Side-chain changes in a minibinder against a Pseudomonas monteilii DUF5329 protein

The binder covers a largely helical surface of the DUF5329 domain-containing protein from Pseudomonas monteilii, where nonpolar side chains lie among acidic and basic ones. The binder has 66 residues and meets this surface with three helices. All structures and effects on binding described here are computed predictions, not measurements.

Target sequence: MRSVLTAGLLLLSMSALAYSVPESFSAALASAKAAADQGEACMTELKTTGRIEACRFFSKSHDVYKVKLRNLQSTLSEAKGGPEAAASEISSEDWTALKNEGKKIQLTIDYVDSYAEFHK

Starting binder sequence: MSKKKIKIILFQLEFMLIQSEASELFRSFLKNGGKISKKTYRKLYRKRKKAKKKLKKKIKKILKKL

This is the structural model for those sequences.
Amino acid sequence: MRSVLTAGLLLLSMSALAYSVPESFSAALASAKAAADQGEACMTELKTTGRIEACRFFSKSHDVYKVKLRNLQSTLSEAKGGPEAAASEISSEDWTALKNEGKKIQLTIDYVDSYAEFHK
Amino acid sequence: MSKKKIKIILFQLEFMLIQSEASELFRSFLKNGGKISKKTYRKLYRKRKKAKKKLKKKIKKILKKL
Repeated sequence: MRSVLTAGLLLLSMSALAYSVPESFSAALASAKAAADQGEACMTELKTTGRIEACRFFSKSHDVYKVKLRNLQSTLSEAKGGPEAAASEISSEDWTALKNEGKKIQLTIDYVDSYAEFHK
Repeated sequence: MSKKKIKIILFQLEFMLIQSEASELFRSFLKNGGKISKKTYRKLYRKRKKAKKKLKKKIKKILKKL
């Protein structure tokens, strides 16, 4: 009887309170991939037609990415073993994937900034 | 993963966060229907330059701790 209550309490605690490092990372990477894909559409539409509709979708995806990236940073900073131990829960390959998506996103931002400057 | 590599990863994450927060110019351009006045462009460009300078100082401070 006490073992069942302890297990139930642990399950409730785990489900209710905190982002895990893998969950926060997965959300950040997924949002980065979505934003990068939308960024590609934005740059293509700007280049071929000068229209900004795809870039509006990119802006919304980028907002989600910013939130998820900030959440990942907070999760690492609040981790019990410290941010270095928490970061090692994620493979080097996965960190590289996130970095590469971030580079694609920044390429879109730089492209739109240059476009805005040229057409001011 | 080595301790040094992990520290570089955490630094790269912080850099990505700062870049994502310094993206006001493209947002103003999109909000204004794909246009931006010369005055608004200069204001946001100066703000972006200031943010990049602040980022460079933070990067140097972090690198000294490595």

Each mutant is made from, and compared with, the running best, initially the starting design. Changes are always in the binder, and their partners are labeled as target residues.

1. Leu13Arg replaces a first-helix leucine that rests against target Leu69, Leu72 and Gln73. The change is computed to be strongly unfavorable. No reliable binding arrangement emerges, probably because this mostly nonpolar patch cannot compensate for burying a charge.

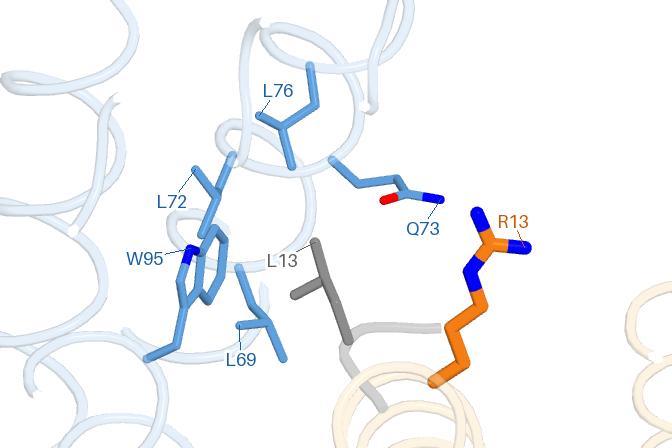
Leu13Arg, laid onto the earlier design's pose near target Leu69, Leu72 and Gln73, with the old side chain gray, the new one orange and target residues blue. The close-ups each come from a single predicted structure, whose polar contacts are dashed; a bond that most other predictions lack is treated as absent in the text.

2. Lys7Arg, Ile9Met, Arg27Leu and Tyr41Glu come together. Lys7 touches target Glu84, and Ile9 target Trp95. Arg27 bonds to target Ser59, His62 and Asp63, while Tyr41 hydrogen-bonds to target Glu117 and touches Lys120. The mutant is computed to be unfavorable. Arg7 and Glu41 form salt bridges with target Glu84 and Lys120, respectively, but Leu27 cannot make polar bonds and Glu41 sits near the like-charged target Glu117. Either drawback could contribute.

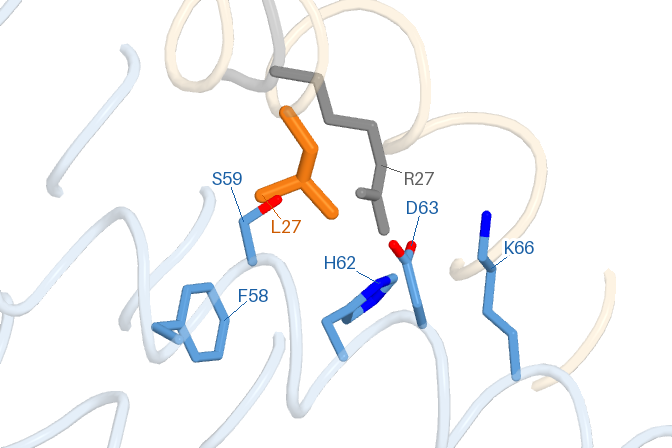
Arg27Leu with target Phe58, Ser59, His62, Asp63 and Lys66.

3. Met16Tyr alters a first-helix residue lying against target Leu69, Leu98 and Lys99. Its effect is computed to be unfavorable. Tyrosine touches target Lys99 and Gly102 but leaves both leucines, suggesting that a rigid ring cannot follow the flexible methionine into this nonpolar recess.

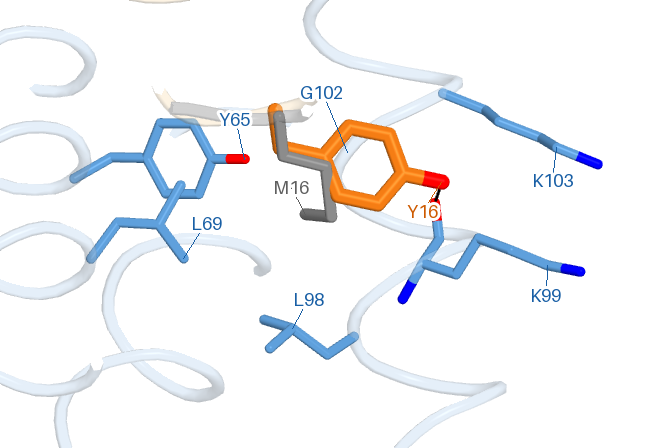
Met16Tyr with target Leu69, Leu98, Lys99 and Gly102.

4. Lys7Ala, Gln12Leu, Leu17Ile and Gln19Asn all fall in the first helix. Lys7 contacts target Glu84, Gln12 grazes target Lys99, Leu17 meets target Leu69, Arg70 and Gln73, and Gln19 touches target Gln106. Together they are computed to be unfavorable. Ala7, Leu12 and Ile17 make no lasting contact, and Asn19 only brushes target Gln106. The helix probably sits less snugly, although no single change can be blamed.

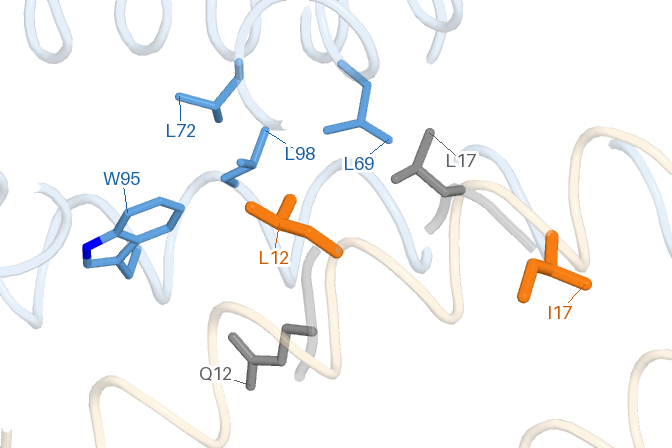
Leu17Ile and Gln12Leu near target Leu69, Leu72, Trp95 and Leu98, with the old binder laid onto the new pose.

5. Phe26Ile removes a second-helix ring that contacts target Phe58, Ser59, Ile109 and Val112, at a position whose backbone hydrogen-bonds to target Asp113. The change is computed to be about neutral. Isoleucine touches target Phe58, Ser59 and His62, giving up the other partners. New hydrogen bonds from binder Gln19 and Ser23 to target Gln106 and Lys66 may compensate.

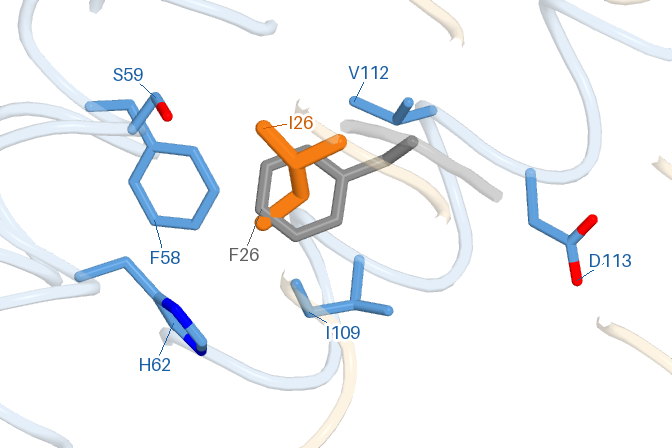
Phe26Ile with target Phe58, Ser59, His62, Ile109 and Val112.

6. Glu21Arg reverses the charge of a first-helix residue salt-bridged to target Arg70. The computed result is essentially unchanged. Arg21 now sits near a like charge, so the original pair probably contributes little, as is common for solvent-exposed salt bridges.

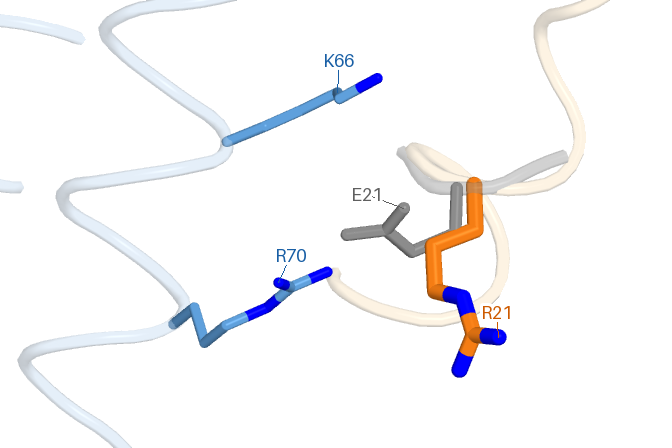
Glu21Arg with target Lys66 and Arg70.

7. Gln12Asn shortens a first-helix side chain that just reaches target Lys99. This mutant is computed to be about level with the running best. Asparagine lies more firmly against that lysine, but the extra contact appears to be worth little.

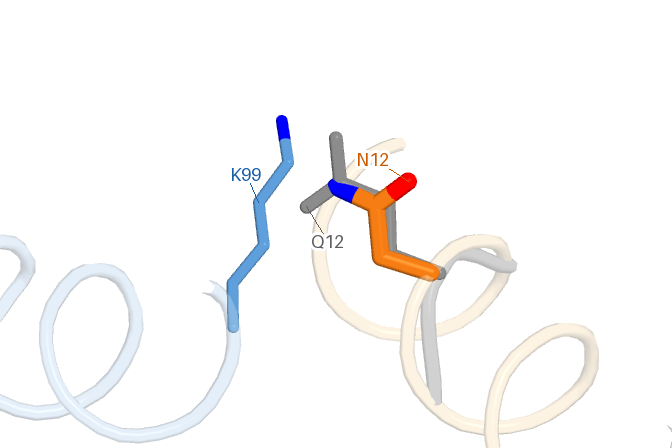
Gln12Asn with target Lys99.

8. Lys5Leu, Phe26Met, Phe29Tyr and Leu30Gln are combined. Lys5 hydrogen-bonds to target Ser92. In the second helix, Phe26 lies between target Phe58 and Ile109, Phe29 meets target Val112, Tyr115 and Ala116, and Leu30 touches target Ile52 and Cys55. The combination is computed to be unfavorable. Leu5 loses the hydrogen bond, Met26 leaves target Ile109, Tyr29 trades target Val112 for Ile52, and Gln30 touches only target Arg56. Poorer nonpolar packing is a plausible cause.

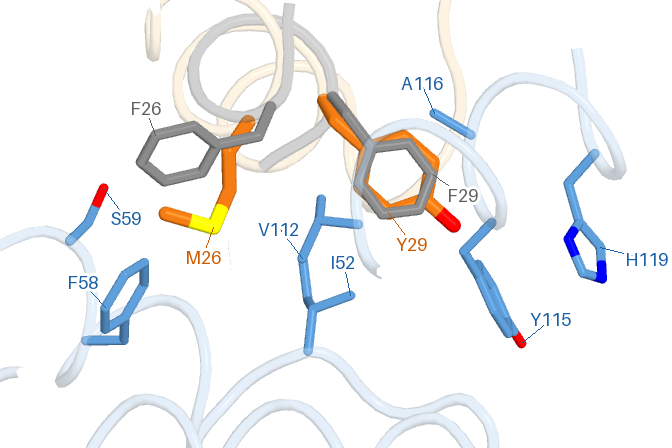
Phe26Met and Phe29Tyr with target Ile52, Phe58, Val112 and Tyr115.

9. Leu30Ile reshapes the second-helix residue that touches target Ile52 and Cys55 and hydrogen-bonds through its backbone to target Arg56. The change is computed to be favorable and enters the running best. Isoleucine lies against target Cys55 and Arg56, without that hydrogen bond. Branching nearer the backbone may suit this spot, though the contacts show no obvious gain.

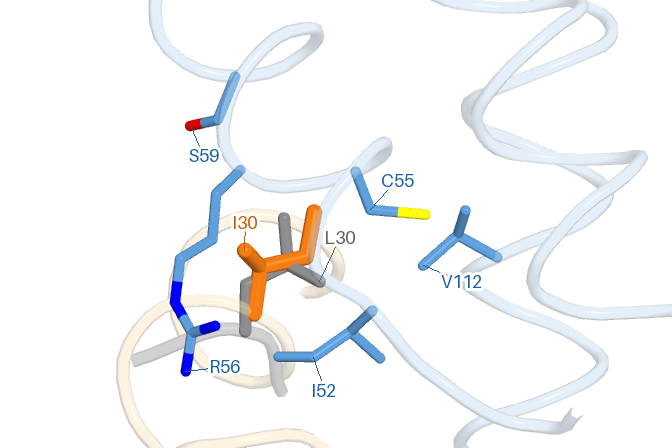
Leu30Ile with target Ile52, Cys55, Arg56 and Ser59.

10. Arg48Lys affects a third-helix residue that, in the running best, forms salt bridges with target Asp110 and Asp113. Lysine is computed to be favorable and is carried forward alongside Ile30. Both bridges persist, and binder Ile30 also reaches target Ser59. The compact ammonium group may suit the acidic pair, but the contacts do not establish why.

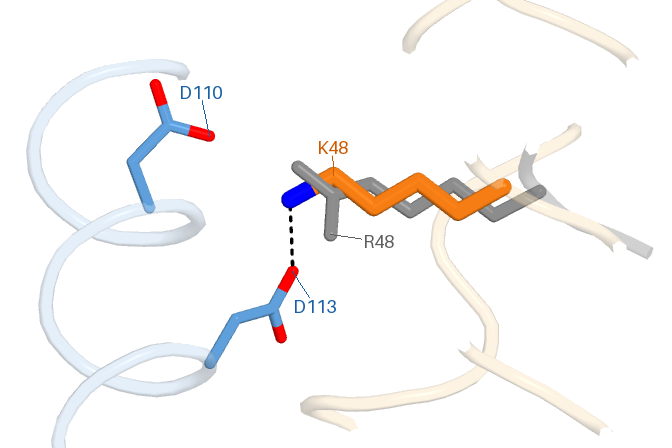
Arg48Lys with target Asp110 and Asp113.

11. Leu10Ile changes a first-helix residue set against target Pro83, Glu84 and Ala87. The effect is computed to be negligible, and the running best stands. Isoleucine keeps target Pro83 and Glu84, so the lost alanine contact seems dispensable.

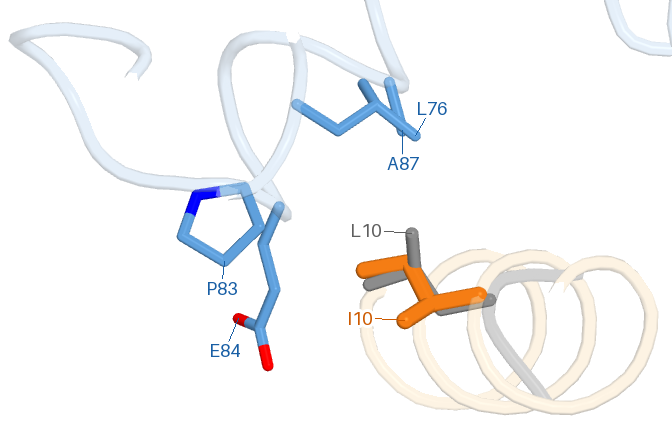
Leu10Ile with target Pro83, Glu84 and Ala87.

12. Leu13Glu puts an acid in place of the leucine that now contacts target Leu69, Leu72, Gln73 and Trp95. It is computed to be unfavorable. Glutamate only skims target Gln73, the binder shifts, and binder Met1, Lys5 and Lys7 lose their contacts. Together with Leu13Arg, this suggests that the patch resists charge of either sign.

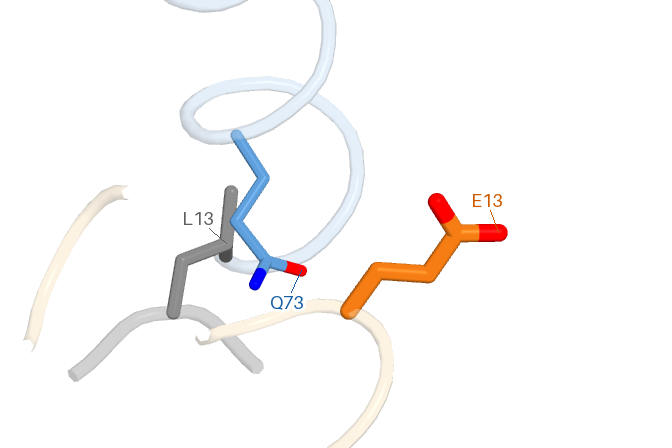
Leu13Glu near target Gln73, with the old binder laid onto the new pose.

13. Ile30Val trims the side chain touching target Cys55, Arg56 and Ser59. The mutant is computed to be comparable to the running best, which keeps isoleucine. Valine exchanges target Ser59 for Ile52. Both residues branch at the beta carbon, consistent with shape mattering more than length here.

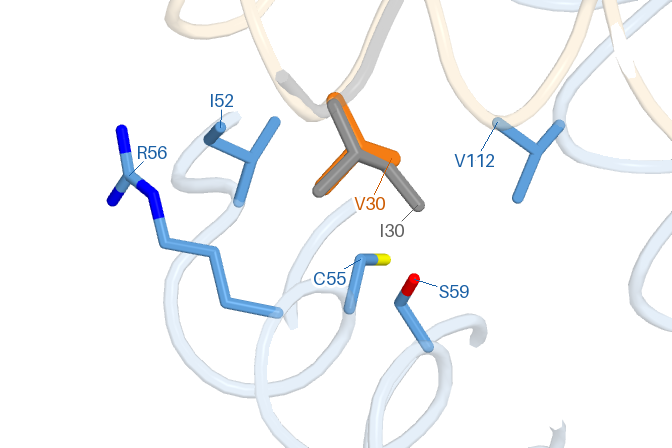
Ile30Val with target Ile52, Cys55, Arg56 and Ser59.

14. Ser20Lys lengthens a small first-helix residue that touches target Lys66. The computed effect is unfavorable. Lys20 lies near target Arg70, whose salt bridge to binder Glu21 disappears, and binder Met16 and Ser23 also lose contacts. A long, positive side chain probably fits poorly beside these basic target residues.

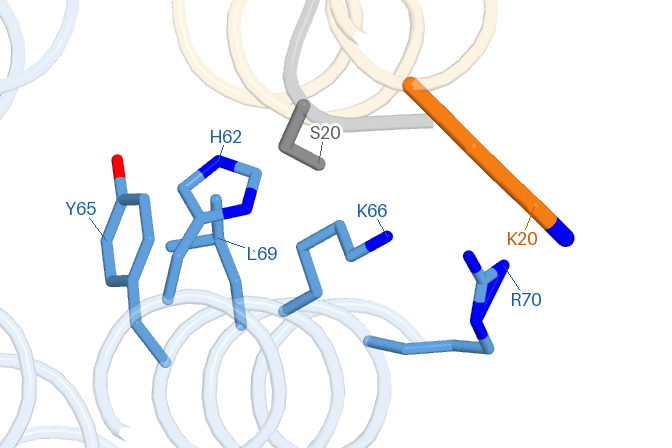
Ser20Lys with target His62, Lys66 and Arg70.

15. Glu21Lys places a base at the position paired with target Arg70. This is computed to make little difference. Lysine finds no stable partner, reinforcing the inference that the salt bridge is expendable.

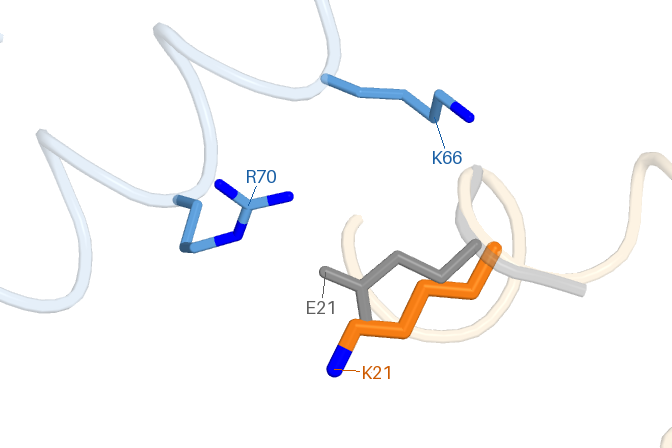
Glu21Lys with target Lys66 and Arg70.

16. Tyr41Pro replaces the third-helix tyrosine that hydrogen-bonds to target Glu117 and lies against it and target Lys120. Proline is computed to be strongly unfavorable. It makes no sustained target contact and, lacking a backbone amide hydrogen, may also disturb the helix.

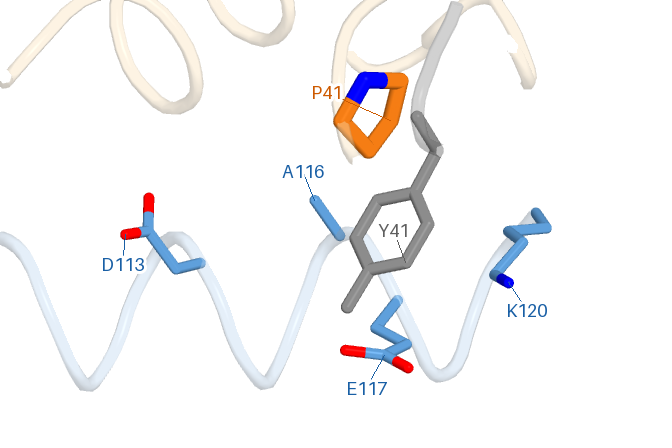
Tyr41Pro with target Asp113, Ala116, Glu117 and Lys120.

17. Leu10Ile, Gln12Glu, Gln19Ile and Ser20Asn are made together in the first helix. Leu10 contacts target Pro83, Glu84 and Ala87, Gln12 grazes target Lys99, Gln19 touches target Gln106, and Ser20 meets target Lys66. The set is computed to be favorable, and all four enter the running best. Glu12 forms a salt bridge with target Lys99, and Asn20 hydrogen-bonds to target His62 while still touching Lys66. Ile10 and Ile19 each make less contact than before. The new polar bonds are plausible contributors, but neither is tested alone.

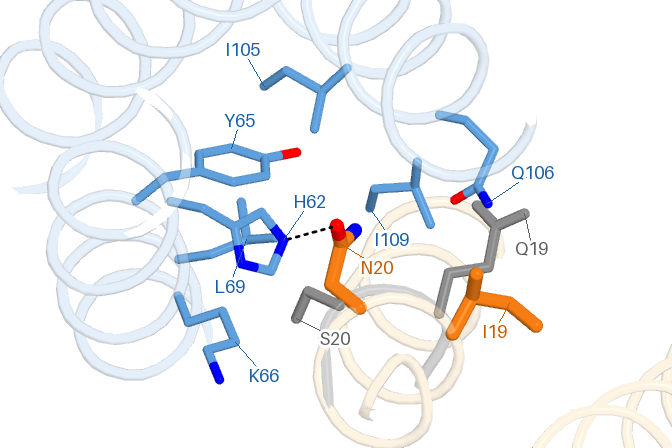
Ser20Asn and Gln19Ile with target His62, Lys66, Gln106 and Ile109.

18. Leu17Ile, Glu21Gln, Phe26Arg and Lys35Ala form the next mutant. Leu17 contacts target Leu69, Arg70 and Gln73, Glu21 pairs with target Arg70, and Phe26 touches target Phe58, His62, Ile109 and Val112. Lys35, in a loop, has no regular partner. The mutant is computed to be strongly unfavorable. Ile17 keeps its contacts, Gln21 loses the salt bridge, and Ala35 stays clear. Arg26 pairs with target Asp113 but leaves Phe58 and His62. Charge in this largely nonpolar site is a likely cause, though not an isolated one.

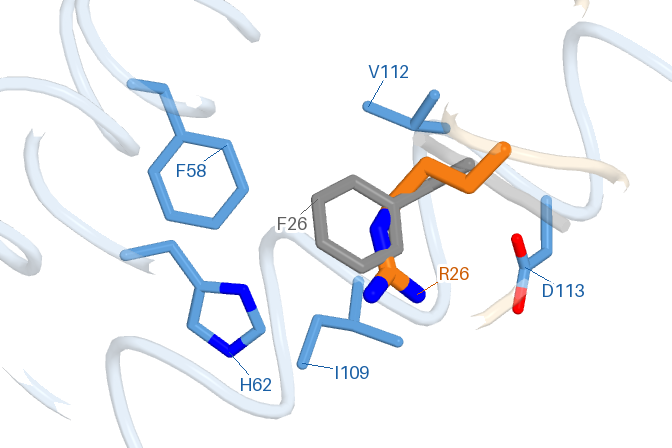
Phe26Arg with target Phe58, His62, Ile109, Val112 and Asp113.

19. Phe26Trp enlarges the ring lying among target Phe58, His62, Ile109 and Val112. The change is computed to be unfavorable. Tryptophan keeps these partners and adds target Ser59, while binder Ser23 loses target Ile109. The contacts alone do not explain the result, but since the smaller isoleucine is tolerated, crowding is plausible.

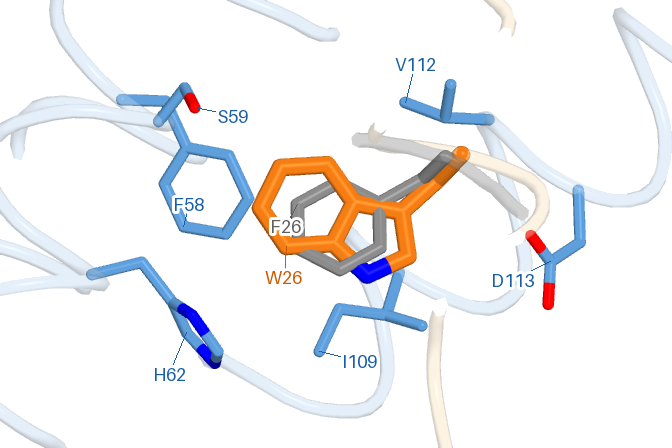
Phe26Trp with target Phe58, Ser59, His62, Ile109 and Val112.

The best design overall is mutant 17, which carries Leu10Ile, Gln12Glu, Gln19Ile, Ser20Asn, Leu30Ile and Arg48Lys. It is computed to be much more favorable than the starting design, with a confidently predicted interface.

Final binder sequence: MSKKKIKIIIFELEFMLIINEASELFRSFIKNGGKISKKTYRKLYRKKKKAKKKLKKKIKKILKKL

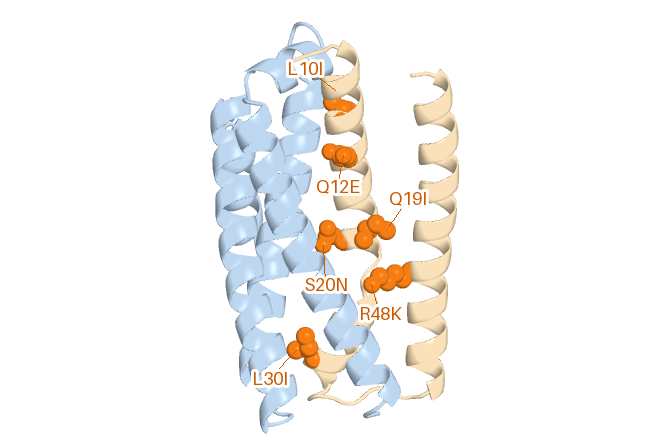
The whole final complex, with the target pale blue, the binder pale orange and side chains that differ from the start as orange spheres.

On this target, the predictions favor nonpolar side chains at the center of the interface. In the binder's first helix, these are leucine at 13 and methionine at 16, facing the patch around target Leu69. In the second, they are phenylalanine or isoleucine at 26, by target Phe58, and isoleucine or valine at 30, by target Cys55.

Around this core, the predictions favor lysine at 48 for target Asp110 and Asp113, and retaining tyrosine at 41 for target Glu117. Glutamate at 12, asparagine at 20 and retaining arginine at 27 also suit their target partners, although that evidence comes only from combined changes. Position 21 accepts either charge, and position 10 leucine or isoleucine.

The predictions disfavor charge at 13, tyrosine at 16, lysine at 20, tryptophan and probably arginine at 26, and proline at 41. Added contacts or salt bridges do not by themselves guarantee better predicted binding.